# Mutations in a minibinder against a DUF501 domain-containing protein

The target is a DUF501 domain-containing protein from Halobacteroidaceae.

Target sequence: MERKPTAKDYKVITQQLEREPRNLVGIAKWCQEGYPQVLVTYPVLEEKDELKLFPTTYWLSCPKLVEEIFSLESEGLIQQVQEEIMADSNKEQELTAAHRNYAQKRVGLLKDSDLTKLKEEYPGRWKVVSQSGVGGIMEKEGIKCLHTHYADYLVNRHNPVGKIVDELLEDRFLDSSLDGCSICSKED

Starting binder sequence: NPIRFGKYQEYELRFYLDQLEGIREMIAEVIREGKGDAEERVAFLAELYEVFLDVFEDFLEQVRKFQ

Here is the predicted structure of the unmutated complex.
């Protein structure tokens, strides 16, 4: 987390998500125009004396990036990226490490009382919080949302899926289309 | 080049589906490993199943909001 969200940040994020953000504790990345790009959410929610899980940690909020990554996915890039990772043992190891790092970052957000409660009272929930990886999945191969990997990459530069996505985005947008972007400026 | 807002609902729904799959894989893993006595395994699996149901209910709630 780089800084606490302000009231202006909340307004922009609400517009970006088309809903109010839930469990928002920080913004990990901003675009060049100074608007939120990657959100940080708290992993649990206390409800009626029960500790429920909140399903995400890093969330891609930039509308332009979301749209561009959907364009890549519509061209079949999820499978192509998966095949590239599987063909290279170094990238497989990096992906395993990215999943584990993601889970460690999520656990690191927990205040001590929530951590203790999960470990002592909710061992199943502890397994999910401590072992789910990027995009909520285990280290296993499969269909993966490129958006969640890219959000992780923007924070953890060792995510190999996000790195491939970043290279593909650079190739498509060698002009400076993110420079001078006006999508989020409506609140100014 | 204009950029469309509004693909966030699809992104969010796919994340819920991926998370449900991840929890299902954890349940399958616990069954395959067979650690602990029978009552401990049942209690642990029941909790994982409760988590799965909580995520599924939240997924359904989001689906109802999307038109």
């Amino acid at each position: 987390m780089e800084r606490k969200p302000t009231a202006k940040d909340y307004k922009v994020i609400t517009q970006q998500l088309e809903r109010e953000p839930r469990n928002l504790v920080g913004i990990a990345k901003w675009c060049q125009e100074g608007y939120p790009q990657v959100l940080v959410t708290y992993p649990v929610l206390e409800e009626k004396d029960e500790l429920k899980l909140f399903p995400t940690t890093y969330w891609l909020s930039c509308p332009k990036l979301v749209e561009e990554i959907f364009s890549l996915e519509s061209e079949g890039l999820i499978q192509q990226v998966q095949e590239e990772i599987m063909a290279d043992s170094n990238k497989e190891q990096e992906l395993t490490a990215a999943h584990r790092n993601y889970a460690q970052k999520r656990v690191g957000l927990l205040k001590d009382s929530d951590l203790t409660k999960l470990k002592e009272e909710y061992p199943g929930r502890w397994k999910v919080v401590s072992q789910s990886g990027v995009g909520g999945i285990m280290e296993k191969e499969g269909i993966k949302c490129l958006h969640t990997h890219y959000a992780d990459y923007l924070v953890n530069r060792h995510n190999p899926v996000g790195k491939i996505v970043d290279e593909l985005l650079e190739d498509r947008f060698l002009d400076s289309s993110l420079d001078g972007c006006s999508i989020c400026s409506k609140e100014d | 080049n204009p950029i469309r807002f509004g693909k966030y609902q699809e992104y969010e729904l796919r994340f819920y589906l991926d998370q449900l799959e991840g929890i299902r894989e954890m349940i399958a893993e616990v069954i395959r490993e067979g650690k602990g006595d029978a009552e401990e395994r049942v209690a642990f699996l029941a909790e994982l199943y409760e988590v799965f149901l909580d995520v599924f209910e939240d997924f359904l709630e989001q689906v109802r909001k999307f038109q």

The structures and binding effects described here, however plausible, are computed rather than measured.

## E to V at 12, Q to D at 19

Mutating the binder from E to V at position 12 and Q to D at position 19 is predicted to destabilize the complex. In the first helix, V12 still touches target W59 but loses the salt bridge to target R19. D19 adds a hydrogen bond to target T56, apparently insufficient compensation.

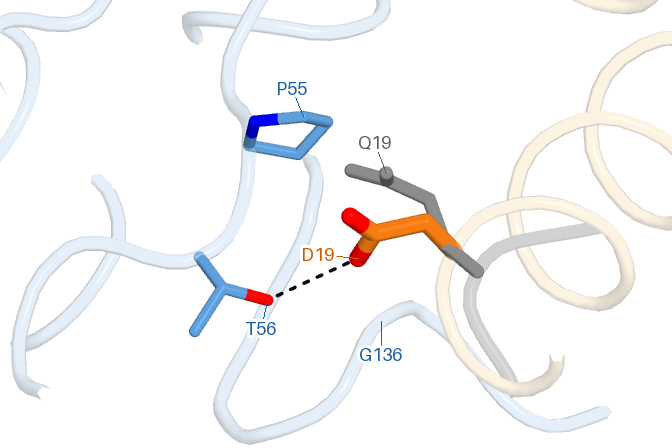
Q to D at position 19, with the old side chain gray, the new orange, and target P55, T56 and G136 blue. Throughout, dashed lines are the polar contacts of just the one model drawn; some don't hold up in repeat predictions, and the text doesn't count them.

## E to H at 29, E to Q at 47

The thing to know about E to H at position 29 with E to Q at position 47 is that the modelled interaction weakens. Their respective salt bridges to target K127 and R125 disappear, and Q47, in the second helix, also loses the hydrogen bond to R125's backbone. Either mutation could be responsible.

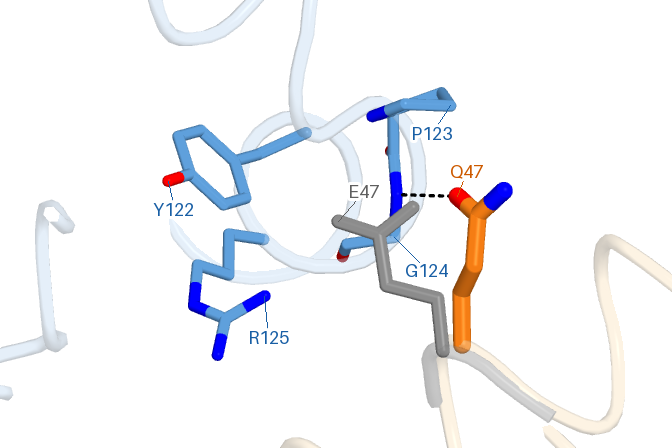
E to Q at position 47, beside target Y122 through R125.

## K to Y at 7, R to W at 14

With K to Y at position 7 and R to W at position 14, predicted affinity slips. Y7 adds contact with target E67, but W14 gives up arginine's salt bridge to target E73 and contact with target C145, the likelier cost.

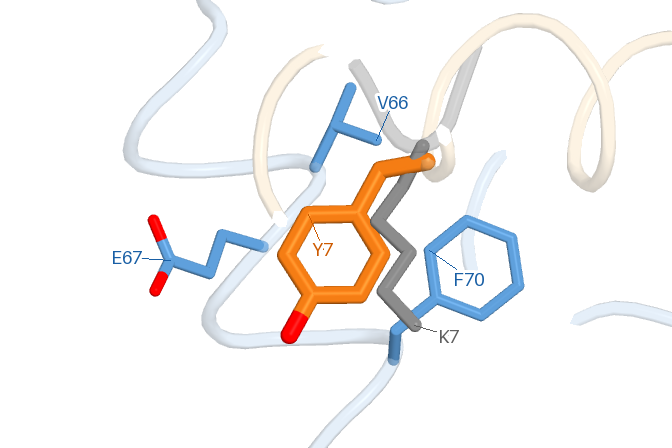
K to Y at position 7, near target V66, E67 and F70.

## R to P at 4, I to V at 23

R to P at position 4 with I to V at position 23 weakens predicted binding. Both original residues only graze the target, so the effect may be indirect: binder M26 loses target Q131 and S132, and binder E29 its salt bridge.

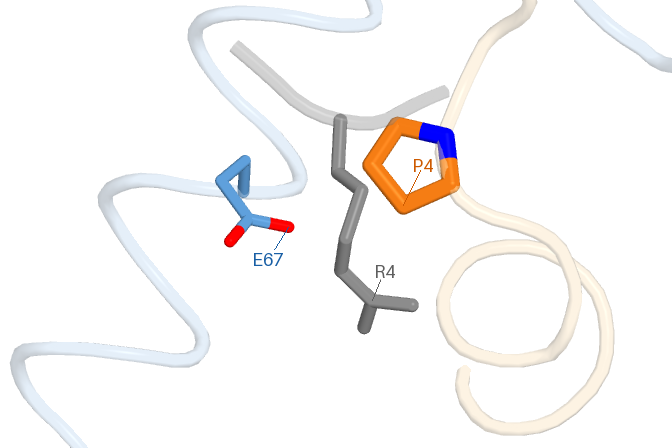
R to P at position 4, with target E67.

## I to L at 3, E to R at 29

For I to L at position 3 and E to R at position 29, the computed effect on binding is unfavorable. In the opening loop, L3 loses isoleucine's packing against target E67 and I183. The charge reversal at 29 exchanges salt-bridge partners, from target K127 to E139.

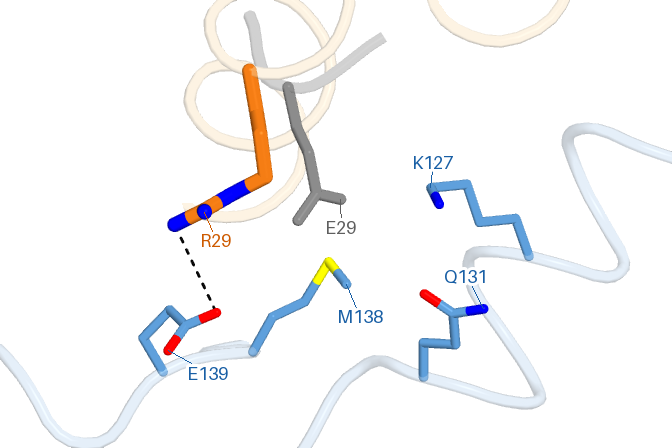
E to R at position 29, among target K127, Q131, M138 and E139.

## E to Q at 25, D to E at 58

The binding prediction for E to Q at position 25 and D to E at position 58 is essentially no change. E58 preserves the charge pairing with target R22. Q25 gains a hydrogen bond to target E141, perhaps offset as binder D54 loses target R125. Neither mutation is retained.

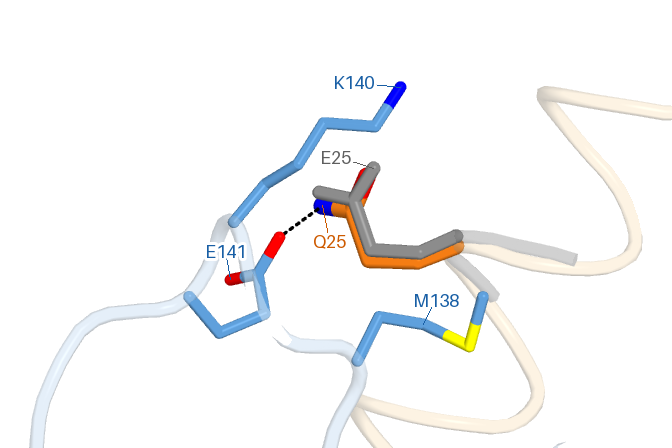
E to Q at position 25, near target M138, K140 and E141.

## K to Y at 7, E to L at 47

The expected outcome of K to Y at position 7 and E to L at position 47 is a greatly destabilized complex. Y7 again reaches target E67. Glutamate 47 pairs with target R125 and hydrogen-bonds to the backbone of G124 and R125; leucine can do neither, which probably explains much of the loss.

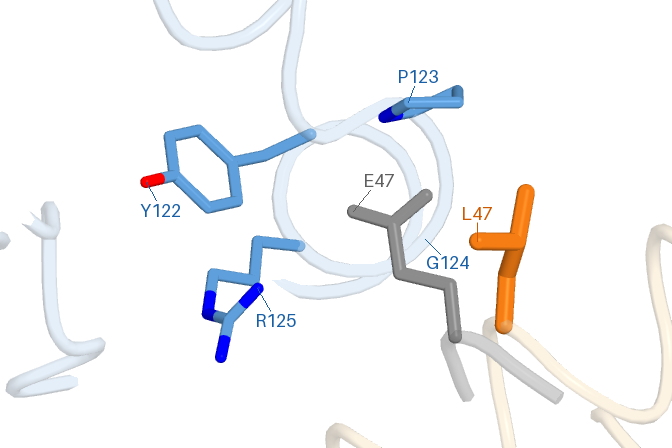
E to L at position 47, beside target Y122 through R125.

## Y to Q at 8, Y to I at 11

What matters about Y to Q at position 8 with Y to I at position 11 is that the predicted interaction strengthens. Q8 trades some aromatic packing for hydrogen bonds to target W59 and the L60 backbone, the latter previously engaged by binder Y11. I11 keeps contact with target V66, F70 and H147.

The pair may divide polar and nonpolar roles better than the tyrosines, although neither mutation is tested alone. This variant replaces the start as the parent sequence.

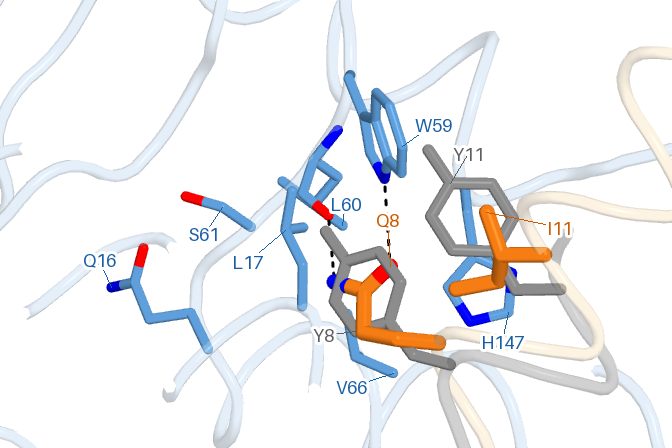
Y to Q at position 8 and Y to I at position 11, with target L17, W59, L60, V66 and H147.

## F to L at 15, E to D at 47

Where F to L at position 15 accompanies E to D at position 47, modelled affinity falls. L15 keeps target W59 but loses P55 and T56, while D47 retains the salt bridge and gains backbone hydrogen bonds. Binder Q19 and Q62 lose hydrogen bonds, leaving no clear single cause.

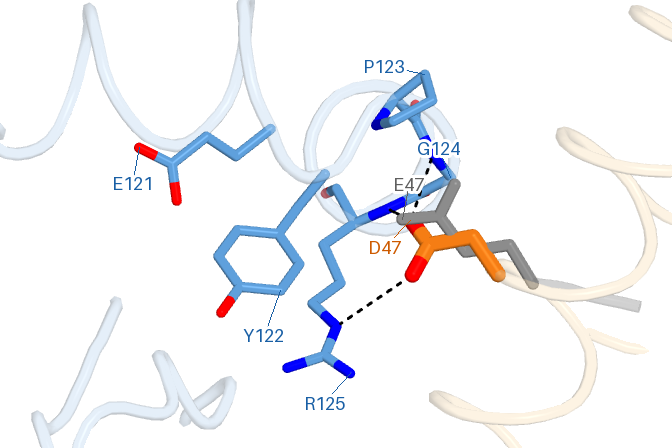
E to D at position 47, beside target E121 through R125.

## R to W at 14, E to T at 29

R to W at position 14 with E to T at position 29 sharply weakens predicted binding. Neither new residue holds a lasting target contact. Since E29 contributes little contact in this parent sequence, losing R14's salt bridge to target E73 is the more plausible cause.

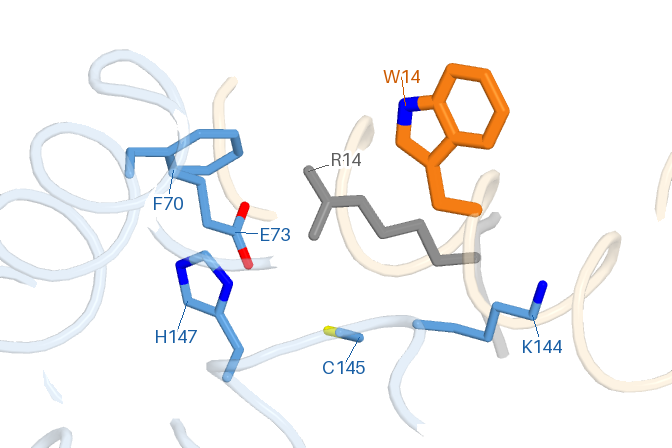
R to W at position 14, among target F70, E73, K144, C145 and H147.

## F to T at 15, E to Q at 21

For F to T at position 15 and E to Q at position 21, the computed effect is roughly neutral. T15 still meets target T56 and W59, suggesting that a ring is dispensable here, and Q21 merely brushes target E141. The parent sequence stays.

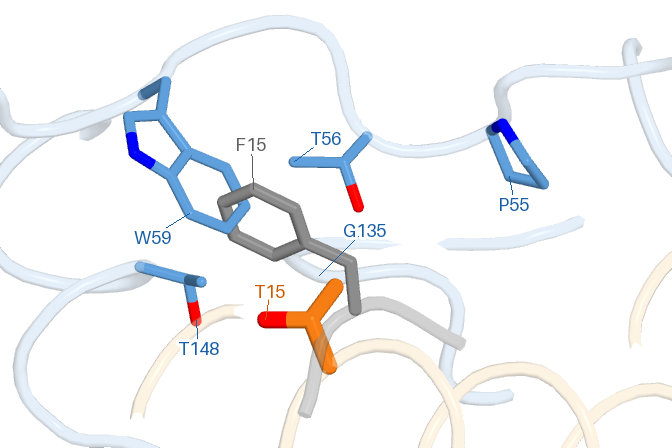
F to T at position 15, near target P55, T56 and W59.

## Q to N at 9, R to H at 14

The binding prediction for Q to N at position 9 and R to H at position 14 is a loss. N9 remains peripheral. H14, shorter than arginine and mostly uncharged, loses target E73 and C145, again suggesting a need for reach and positive charge.

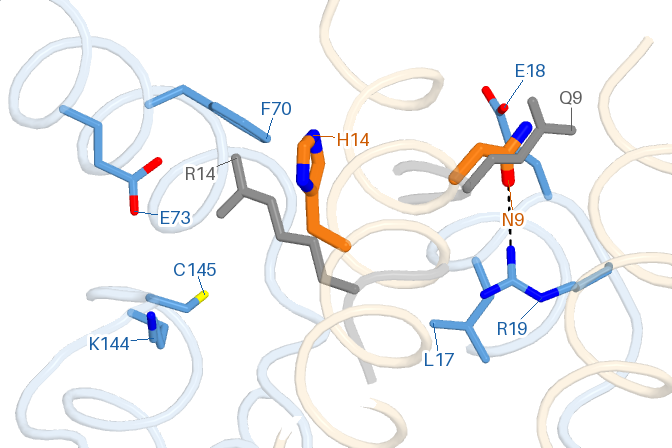
R to H at position 14 and Q to N at position 9, with target E18, F70, E73 and C145.

## V to L at 55, D to N at 58

The modelled outcome of V to L at position 55 and D to N at position 58 is a less stable complex. L55 loses a faint contact with target L53. Probably more important, neutral N58 cannot form the salt bridge to target R22 that aspartate and glutamate both make.

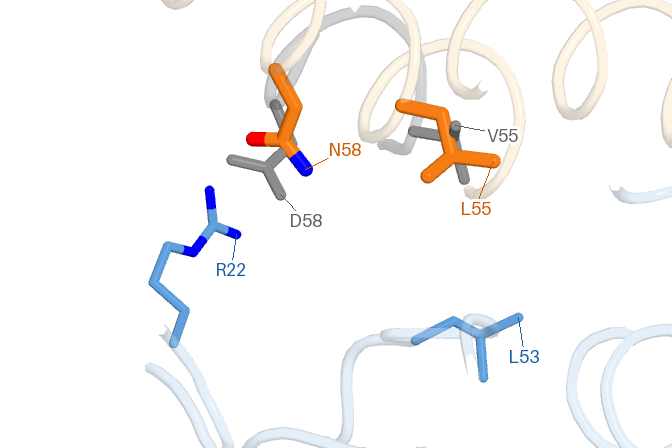
D to N at position 58 and V to L at position 55, with target R22 and L53.

## Q to W at 8, E to D at 47

The point about Q to W at position 8 with E to D at position 47 is that the predicted interaction weakens greatly. W8 lies against target L17 and W59 without glutamine's hydrogen bonds. D47 makes the same contacts as in its earlier variant, so the larger loss plausibly reflects tryptophan.

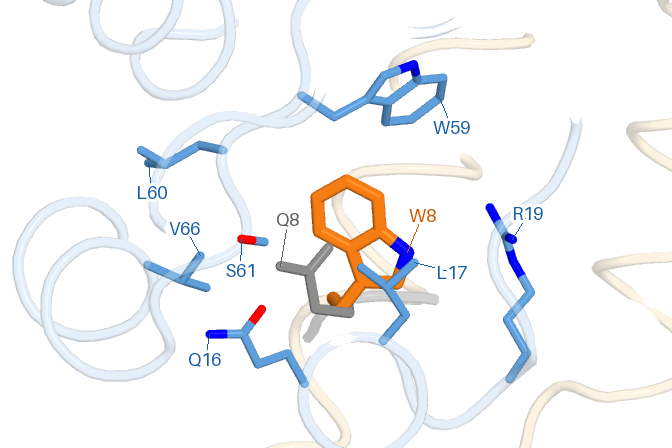
Q to W at position 8, among target L17, W59 and L60.

## Q to L at 8, E to K at 25

With Q to L at position 8 and E to K at position 25, expected affinity drops. L8 touches target L17 and V66 but likewise lacks glutamine's hydrogen bonds. K25 pairs with target E139 yet approaches target K144, so repulsion may also contribute.

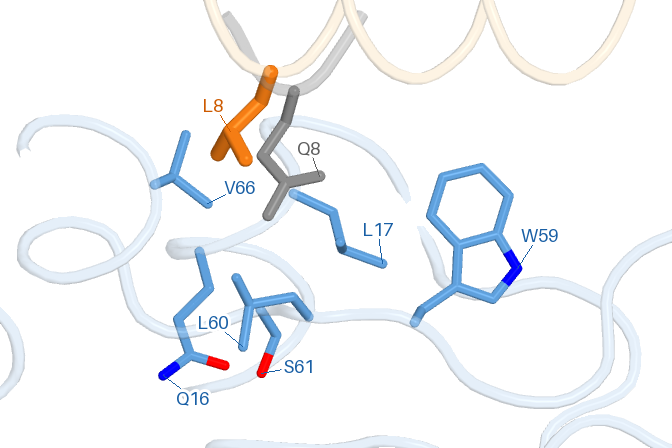
Q to L at position 8, near target L17, W59, L60 and V66.

## E to R at 12, L to F at 48

E to R at position 12 with L to F at position 48 severely weakens predicted binding, and the binder cannot be placed reliably. Arginine might repel target R19, formerly E12's partner, and phenylalanine might crowd target G124, but both explanations are conjecture.

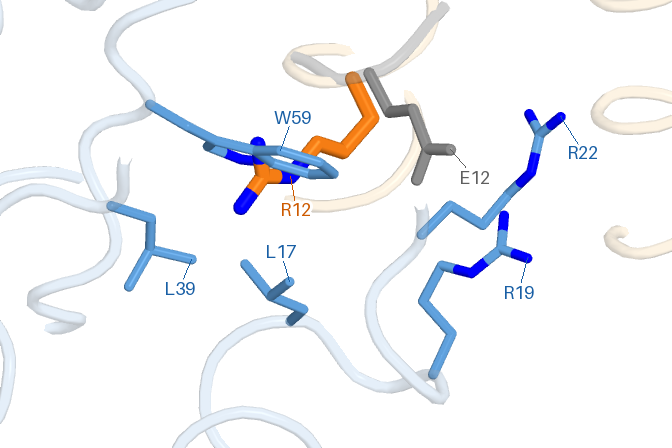
E to R at position 12, overlaid on the parent's pose, with target R19, R22 and W59.

## F to Y at 52, V to N at 55

For F to Y at position 52 and V to N at position 55, the computed effect on binding is favorable. Y52 rests against target P55, where phenylalanine had no lasting contact. N55 replaces valine's faint touch on target L53 with a hydrogen bond to its backbone.

The binder also shifts: K7 and Q8 form backbone hydrogen bonds to target E18, while Q8 leaves target L17 and W59. The gain may come from either mutation or this rearrangement, and both mutations are kept.

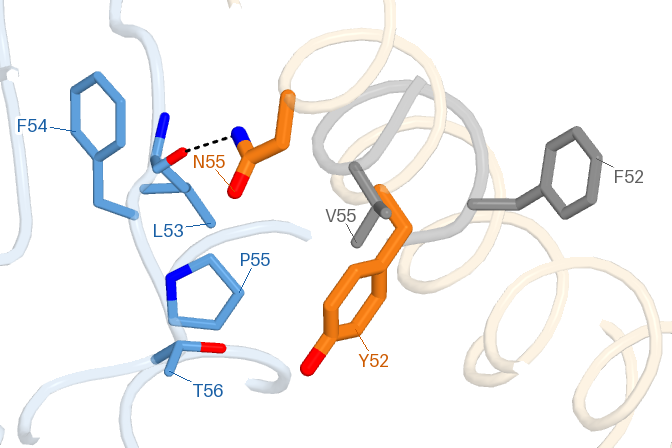
F to Y at position 52 and V to N at position 55, with the old binder overlaid on the new pose beside target L53 through T56.

## The resulting binder

The best predicted binder combines Y to Q at position 8, Y to I at position 11, F to Y at position 52 and V to N at position 55.

Final sequence: NPIRFGKQQEIELRFYLDQLEGIREMIAEVIREGKGDAEERVAFLAELYEVYLDNFEDFLEQVRKFQ

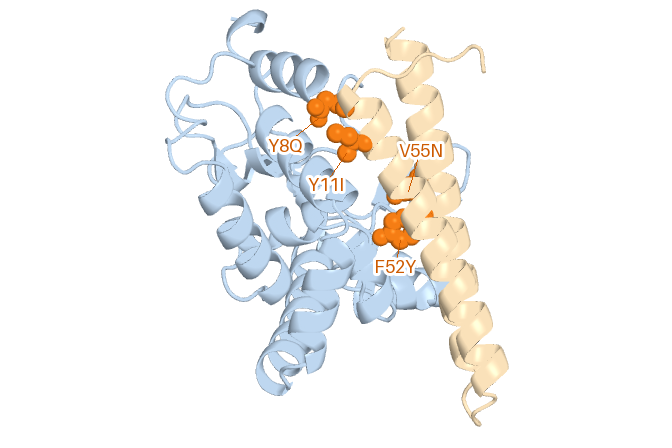
The final complex, with the target pale blue, the binder pale orange, and side chains differing from the start as orange spheres.

## What the target asks of a binder

The predictions favor acidic binder residues facing the target's arginines: E12 with R19, E47 with R125 and D58 with R22. Glutamate appears acceptable at 58, whereas both variants with aspartate at 47 fare worse, though each carries another mutation.

On the first helix, they favor polar glutamine at 8, nonpolar isoleucine at 11 against target V66 and F70, and phenylalanine or threonine at 15 against target W59. Arginine is preferred at 14, although in the final pose it lies against target F70 without its salt bridge. On the second helix, they favor tyrosine at 52 together with hydrogen-bonding asparagine at 55, while nonpolar F44 and L48 cover target V128.

The predictions argue against neutralizing or reversing those acidic residues, placing tryptophan or histidine at 14, and putting large hydrophobic residues at 8. These preferences are inferred from paired mutations, most of them evaluated before the pose shifts.